# A nanobody against an RCK C-terminal domain-containing protein

A phenylalanine in the N-terminal helix distinguished the modelled binding site on this target, an RCK C-terminal domain-containing protein from Alphaproteobacteria. The structures and binding effects described here came from computation rather than measurement.

Target sequence: MNAFTTAMNMIFADRNMAVDALWLAGGVGPGVAVRVIRKSPDEITPFGAGRILSETTRLDARIADLPTPAPGDLIRIGAEDFILQGEPKLDRERLIWSLDTRPA

Starting nanobody: EVQLVESGGRLVRTGGSLRLSCAASGRTFSISIMGWFRQAPGKEREVVAAIMVSSGAAWHADFVKGRFTISRDNAKNTVYLQMNSLKPEDTAVYYCAAHAYDYSRGEPGDYWGQGTQVTVSS

Computed backbone of the complex, before any changes:
Amino acid sequence: MNAFTTAMNMIFADRNMAVDALWLAGGVGPGVAVRVIRKSPDEITPFGAGRILSETTRLDARIADLPTPAPGDLIRIGAEDFILQGEPKLDRERLIWSLDTRPA
Amino acid sequence: EVQLVESGGRLVRTGGSLRLSCAASGRTFSISIMGWFRQAPGKEREVVAAIMVSSGAAWHADFVKGRFTISRDNAKNTVYLQMNSLKPEDTAVYYCAAHAYDYSRGEPGDYWGQGTQVTVSS
Repeated sequence: MNAFTTAMNMIFADRNMAVDALWLAGGVGPGVAVRVIRKSPDEITPFGAGRILSETTRLDARIADLPTPAPGDLIRIGAEDFILQGEPKLDRERLIWSLDTRPA
Repeated sequence: EVQLVESGGRLVRTGGSLRLSCAASGRTFSISIMGWFRQAPGKEREVVAAIMVSSGAAWHADFVKGRFTISRDNAKNTVYLQMNSLKPEDTAVYYCAAHAYDYSRGEPGDYWGQGTQVTVSS
């Protein structure tokens, strides 16, 4: 864990910052409840990294909530379905998955 | 390597306001979350506020809620702590911290600034 574990958990629990979603591994089954934060599809990420433009919906999820994300998995937020595409940005030492998705 | 530099700490009167700044610099890093911690003499370091850099989602500890606000300026790689209605018990060294992936080291880690002294007089 790291110095921000408590603060991060409180951010994902906040009803205004994060939303309830279902993770369906392989796009099937009953799903697992997770909390996600939606990012703008065209957001530029300035801190430390070079400029990044994304034409997809980016979702953040805690590694503890989503231990084995894979391309083709489905994330359902209310009436919207999103498909994970590409390899998730996983680093076991990171707190957060950064998930690129497209509309189902 | 990620470098964090705090500024803005000084002596202020009770009820006063102060804004702390923390600039992140260096090459080849990505920051996921930044925040402010404080440590008063004889006490353990405690988290004050944190912000997810990409989304702007923020959290504030209960003991500062309504008085302190964390914010970010991604164009400047800088986070701020606006401190209002200061009390003597807010006296502490305030540290900026970040959880970042340093591409030159190939691993994530916690990075800390040098600290800036905030003193609130009665």

Residues were numbered sequentially along each chain, not by an antibody scheme. At the start, target Phe4 lay among binder Ile33, Phe37, Ala50, Ala97 and His99, drawn from the framework and all three binding loops (CDR1, CDR2 and CDR3). Binder Met52 and Trp59 covered neighboring hydrophobic surface. Each nanobody mutant was made from, and compared with, the best design so far, called the baseline.

## The CDR2 edge and outer CDR1

The pair p.Ala57Leu and p.Ala58Leu, both in CDR2, was predicted to be damaging. Binder Ala57 had rested against target Met17, while Ala58 had grazed target Ile11 and Met17. The mutant could not be placed reliably on the target. The leucines may have crowded this edge, but their effects were not separated.

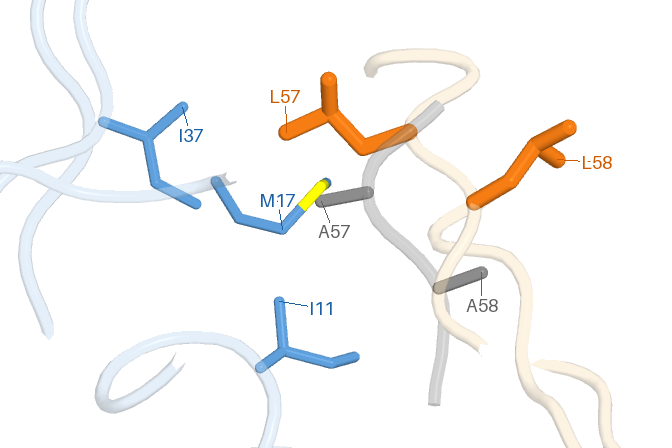
The changes p.Ala57Leu and p.Ala58Leu are shown with old side chains in gray, new ones in orange, and target Ile11, Met17 and Ile37 in blue. Only one of the repeated predictions is pictured each time, with dashes for its possible hydrogen bonds; the description keeps to bonds found in a majority of the models.

Combining p.Phe29His in CDR1 with p.Ser55Val in CDR2 was computed to be unfavorable. Binder Phe29 had made no consistent contact, and Ser55 had only brushed target Ile37. No dependable binding geometry emerged for the mutant, and those sparse contacts did not explain the loss.

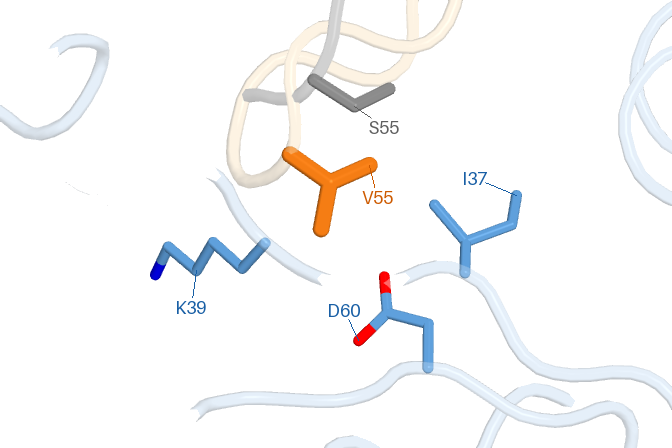
The change p.Ser55Val is shown with target Ile37, Lys39 and Asp60.

A mutant carrying p.Thr28Tyr in CDR1 and p.Ser55Arg was predicted to be damaging. Binder Thr28 had lacked a regular partner, and the small serine near target Ile37 gave way to a long, charged side chain. The mutant's placement was too uncertain to show what either new residue did.

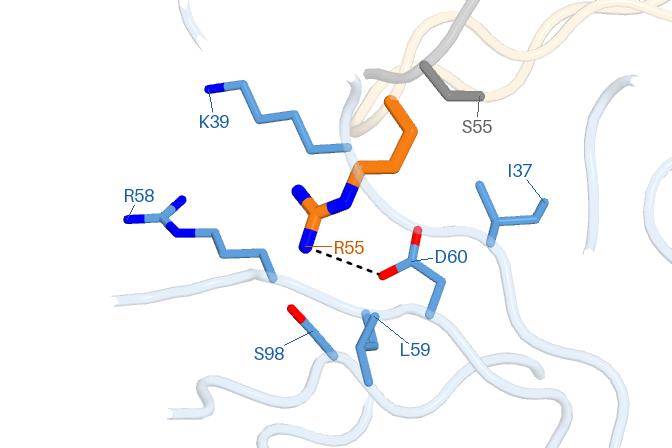
The change p.Ser55Arg appears with target Ile37, Lys39, Arg58 and Asp60.

Together, p.Phe29Asn and p.Ala57Asp were computed to be unfavorable, again without a trustworthy model of the complex. Replacing the alanine against target Met17 with a carboxylate could have been costly, since charged groups give up water reluctantly, but the accompanying change left the cause open.

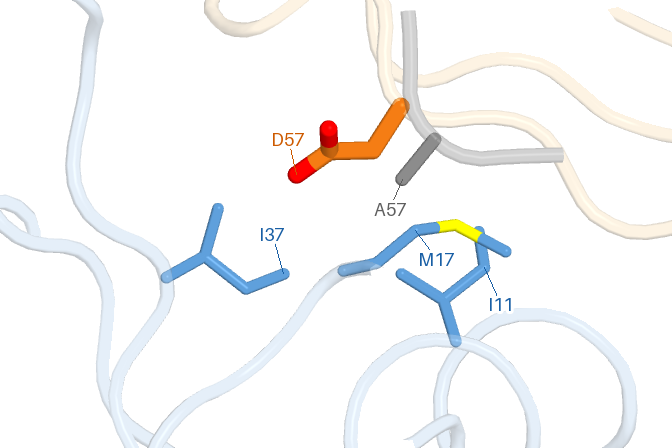
The change p.Ala57Asp is shown with target Ile11, Met17 and Ile37.

Alone, p.Phe29Met was predicted to be tolerated, with no clear gain. Neither side chain engaged the target consistently. Binder position 29 therefore seemed not to need an aromatic ring, although this did not establish that the earlier polar replacements were harmless. The starting design remained the baseline.

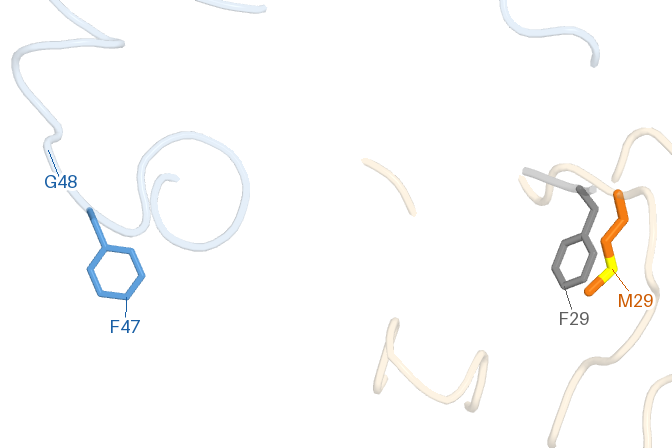
The change p.Phe29Met appears with target Phe47 and Gly48.

## The helix face and its polar rim

The CDR1 changes p.Ile31Thr and p.Ile33Met were predicted to be advantageous. Binder Ile31 had had no steady partner, whereas Thr31 formed a backbone hydrogen bond with target Glu93. Binder Met33 kept isoleucine's contact with target Phe4 and also reached Met8, plausibly because its longer, unbranched chain could follow the helix surface. Elsewhere, binder Met52 met target Ile37, binder Tyr101 met target Glu93, and binder Ser54 gained a backbone hydrogen bond with target Lys39. Neither change could be credited alone, and both entered the baseline.

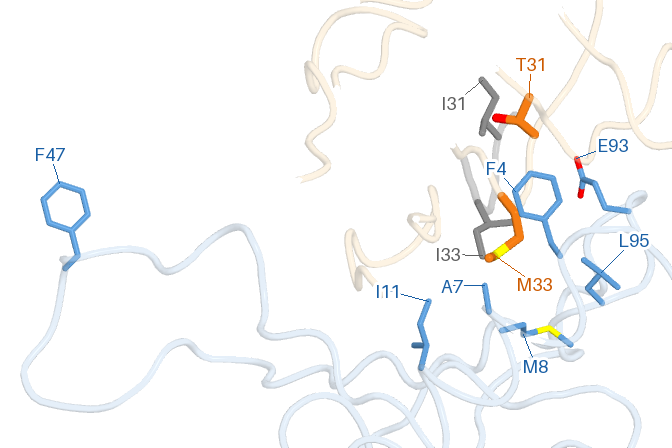
The changes p.Ile33Met and p.Ile31Thr are shown with target residues including Phe4, Met8 and Glu93.

In CDR2, p.Ser55Leu was computed to be neutral. Serine had lightly contacted target Ile37 and Asp60, while leucine settled against both and against Lys39. Binder His99 gained a hydrogen bond to the backbone of target Glu93, but binder Ser54 lost its bond to target Lys39. Gains and losses may have cancelled, and serine was retained.

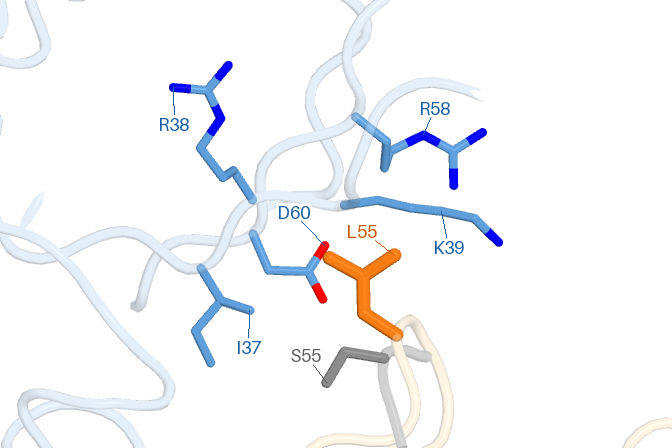
The change p.Ser55Leu appears with target Ile37, Lys39 and Asp60.

The CDR1 change p.Ser30Leu was predicted to be damaging. In the baseline, binder Ser30 had hydrogen-bonded to target Glu93. Leucine found no lasting contact, and binder Asp110 also lost its packing against target Ala3. A hydroxyl suits a carboxylate as a hydrocarbon cannot, which probably explained the preference for serine.

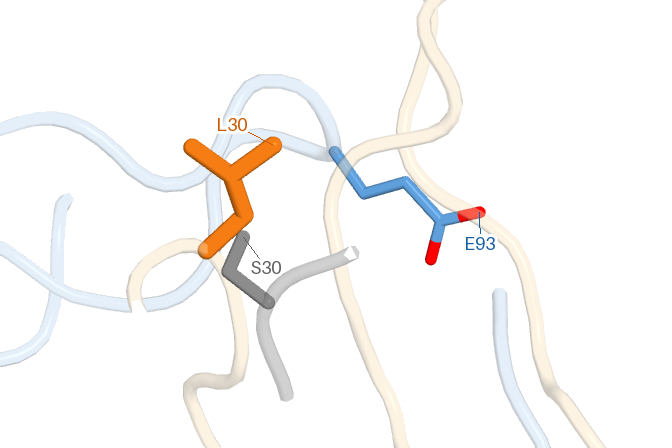
The change p.Ser30Leu is shown with target Glu93.

## CDR3 and the hydrophobic patch beneath CDR2

In CDR3, p.Arg105Ser was predicted to be tolerated. Neither residue held a contact with the target, consistent with a position outside the interface. The mutant offered no clear benefit, so the baseline kept arginine.

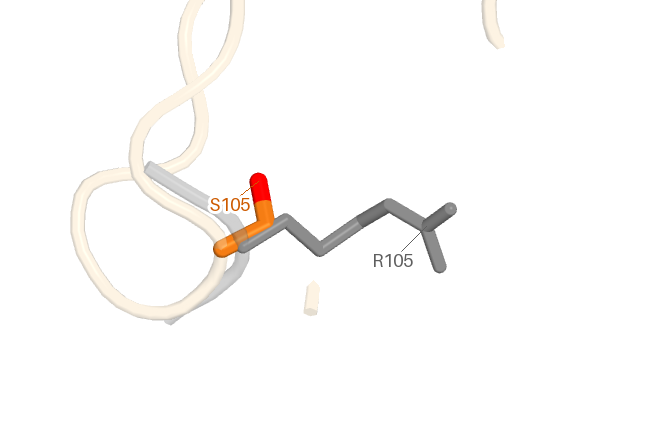
The change p.Arg105Ser is shown with no target residue close enough to draw.

Pairing p.Met52Ile in CDR2 with p.Ala98Val in CDR3 was computed to be favorable. Binder Ile52 preserved methionine's contacts with target Ile11, Phe12 and Ile96 but gave up Ile37. Binder Val98, like alanine, only skimmed target Phe4, while binder Ser55 gained hydrogen bonding to target Asp60. The stiffer, more compact isoleucine may have let CDR2 seat better, or valine may have supported CDR3. Both changes were carried forward, their contributions unresolved.

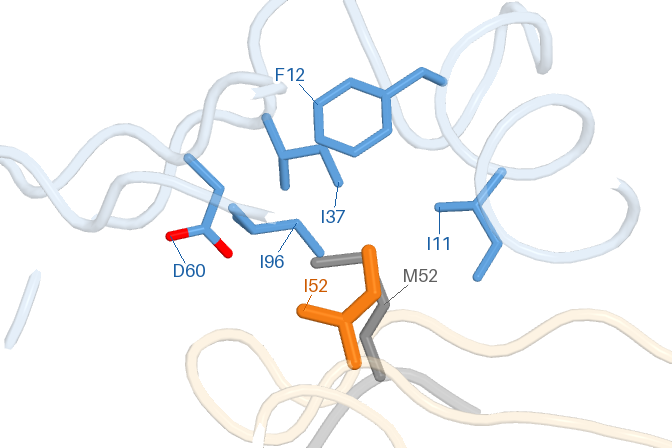
The change p.Met52Ile appears with target Ile11, Phe12, Ile37, Asp60 and Ile96.

The CDR3 change p.Pro108Tyr was predicted to be advantageous. In this baseline, proline had made only glancing contact with target Arg92 and Glu93, whereas tyrosine lay against target Asp91. Binder Asp110 gained a hydrogen bond to target Asn2. In exchange, binder His99 and Tyr101 lost their packing with target Asn2 and Arg92, respectively, and binder Ser54 lost its backbone bond with target Lys39. Tyrosine's broad ring and polar tip may have suited this charged loop better than the small proline did. The change joined the baseline.

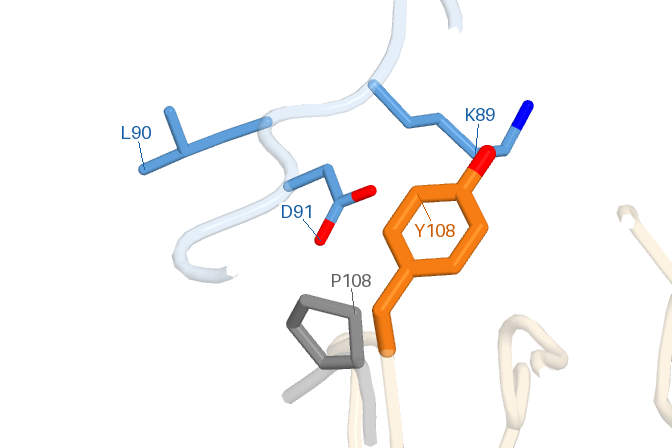
The change p.Pro108Tyr is shown with target Lys89, Leu90 and Asp91, the old binder overlaid on the new pose.

The combination of p.Ile52Trp and p.Tyr101Asp was computed to be strongly unfavorable. Tryptophan retained isoleucine's partners, added target Met8, Ile37 and Asp60, and hydrogen-bonded to that aspartate. In CDR3, binder Tyr101 had by then lacked a steady contact, but Asp101 brought its negative charge against target Asp91. Binder Ser55 lost a hydrogen bond to target Asp60, while binder Met33 traded target Ile96 for Ala7 and binder His99 traded target Leu95 for Asn2. Repulsion, crowding or both could have been responsible. A longer list of contacts did not make a better design.

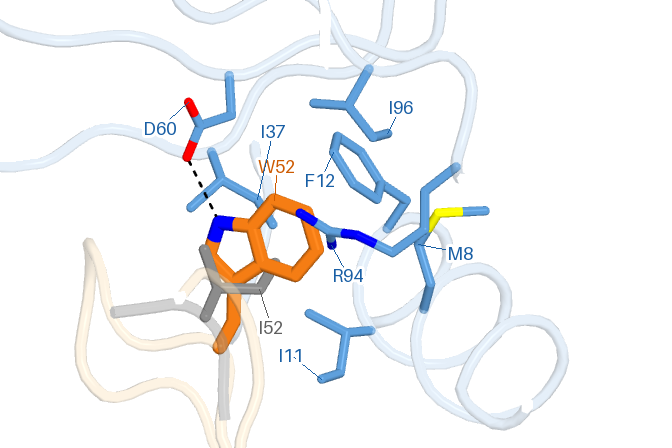
The change p.Ile52Trp appears with target Met8, Ile11, Phe12, Ile37, Asp60 and Ile96.

## Around target Phe4 and Ile96

By itself, p.His99Asp in CDR3 was predicted to be severely damaging. Histidine had spanned target Phe4 and Leu95, but aspartate reached only Phe4. The likely cost was twofold: the loss of a ring that covered both hydrophobic residues, and the introduction of a charge into nonpolar surroundings.

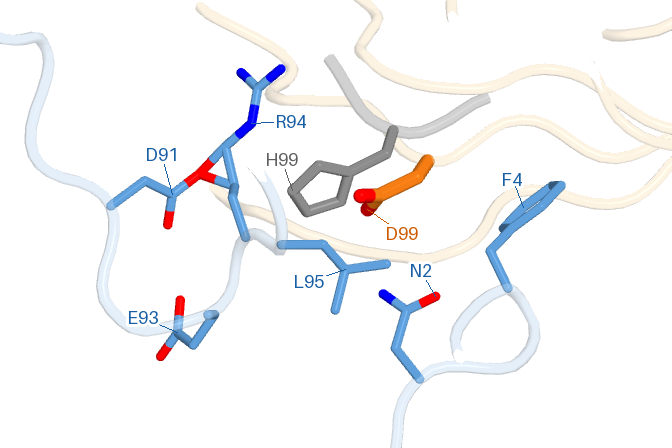
The change p.His99Asp is shown with target residues including Asn2, Phe4 and Leu95.

When p.His99Asp was combined with p.Tyr101Trp, the mutant was computed to be strongly unfavorable. The nanobody shifted, taking its Asp99 away from target Phe4 and Leu95 and into a salt bridge with target Lys39, near the like-charged Asp60. Binder Trp101, like tyrosine, had no regular partner. Binder Val47, Ile52 and Trp59 picked up target Ala7, Met17 and Asp14, respectively, but binder Met33 lost target Phe4, Met8 and Ile96. The new interactions apparently could not replace that hydrophobic core.

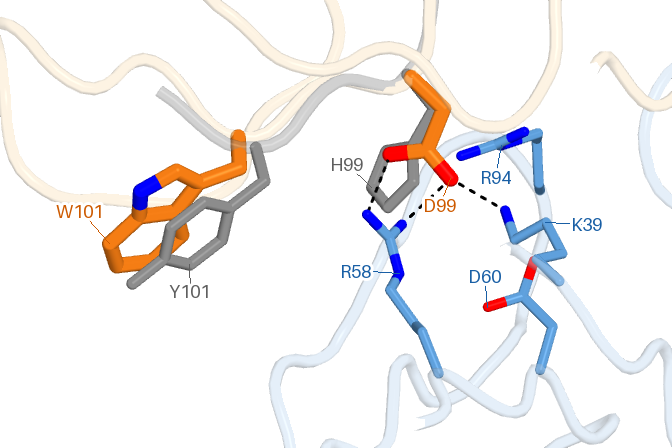
The changes p.His99Asp and p.Tyr101Trp are shown with target Lys39, Arg58, Asp60 and Arg94, the old binder overlaid on the new pose.

In CDR1, p.Ser32Arg was predicted to be damaging. Serine had just reached target Ile96, and arginine made similarly faint contact with Ile96 and Lys89, while binder Ala57 gained target Ile37. Bringing a positive charge near a lysine may have been costly, but these contacts gave no firm explanation.

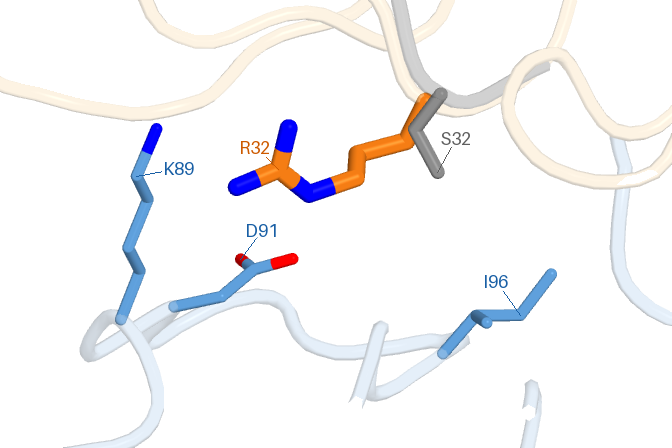
The change p.Ser32Arg appears with target Lys89, Asp91 and Ile96.

A mutant with p.Met33Ser and p.Val98Phe was computed to be highly unfavorable. Binder Met33 had touched target Phe4, Met8 and Ile96, whereas serine kept only Phe4, although binder Ile52 picked up target Met8. Binder Phe98, like valine, remained at the fringe of target Phe4. Lost hydrophobic packing was a plausible cause, but strain from the larger residue at position 98 could not be excluded. The baseline stood.

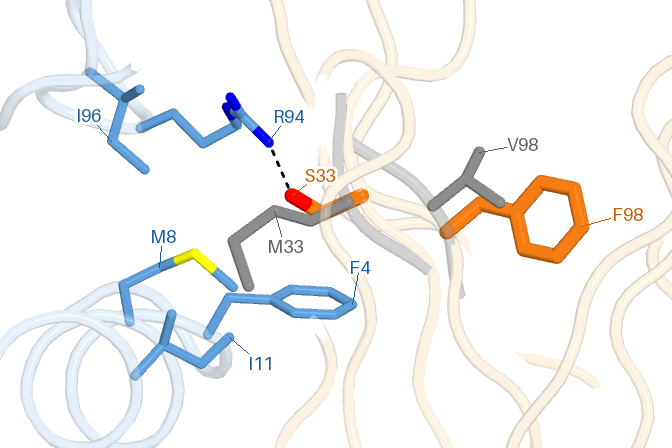
The changes p.Met33Ser and p.Val98Phe are shown with target Phe4, Met8, Ile11 and Ile96.

## The interface as a whole

The best design carried p.Ile31Thr, p.Ile33Met, p.Met52Ile, p.Ala98Val and p.Pro108Tyr. It was computed to be far more favorable than the start, with moderate confidence in its modelled interface.

Final nanobody: EVQLVESGGRLVRTGGSLRLSCAASGRTFSTSMMGWFRQAPGKEREVVAAIIVSSGAAWHADFVKGRFTISRDNAKNTVYLQMNSLKPEDTAVYYCAVHAYDYSRGEYGDYWGQGTQVTVSS

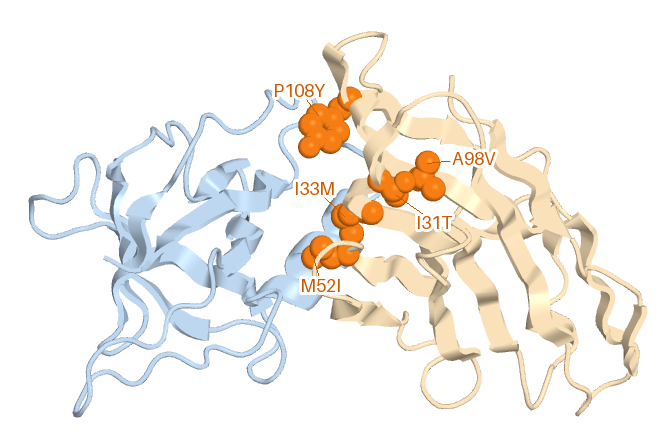
The final complex is shown with the target in pale blue, the binder in pale orange, and side chains that differ from the start as orange spheres.

The predictions favored a binder that enclosed target Phe4 with Met33, Phe37, Ala50, Ala97 and His99. Histidine was strongly preferred to aspartate at position 99. Paired changes also pointed, less directly, to a long, flexible hydrophobic residue at binder position 33 and a compact one at 52, facing target Ile11, Phe12 and Ile96. Binder Trp59 and Trp112 supplied aromatic surface along the helix and at target Ala3, though neither was varied.

At the rim, the predictions favored serine at binder position 30 for target Glu93 and tyrosine at 108 against target Asp91. Binder Ser54 and Ser55 hydrogen-bonded to target Asp60, and binder Asp110 to target Asn2, although position 55 had accepted leucine in an earlier baseline.

The clearest choices to avoid in the binder were aspartate at 99, leucine at 30 and arginine at 32. On the weaker evidence of paired changes, the predictions also discouraged shortening residue 33, placing large aromatics at 52 or 98, adding bulk or charge beside target Met17, and setting an acidic side chain against target Asp91.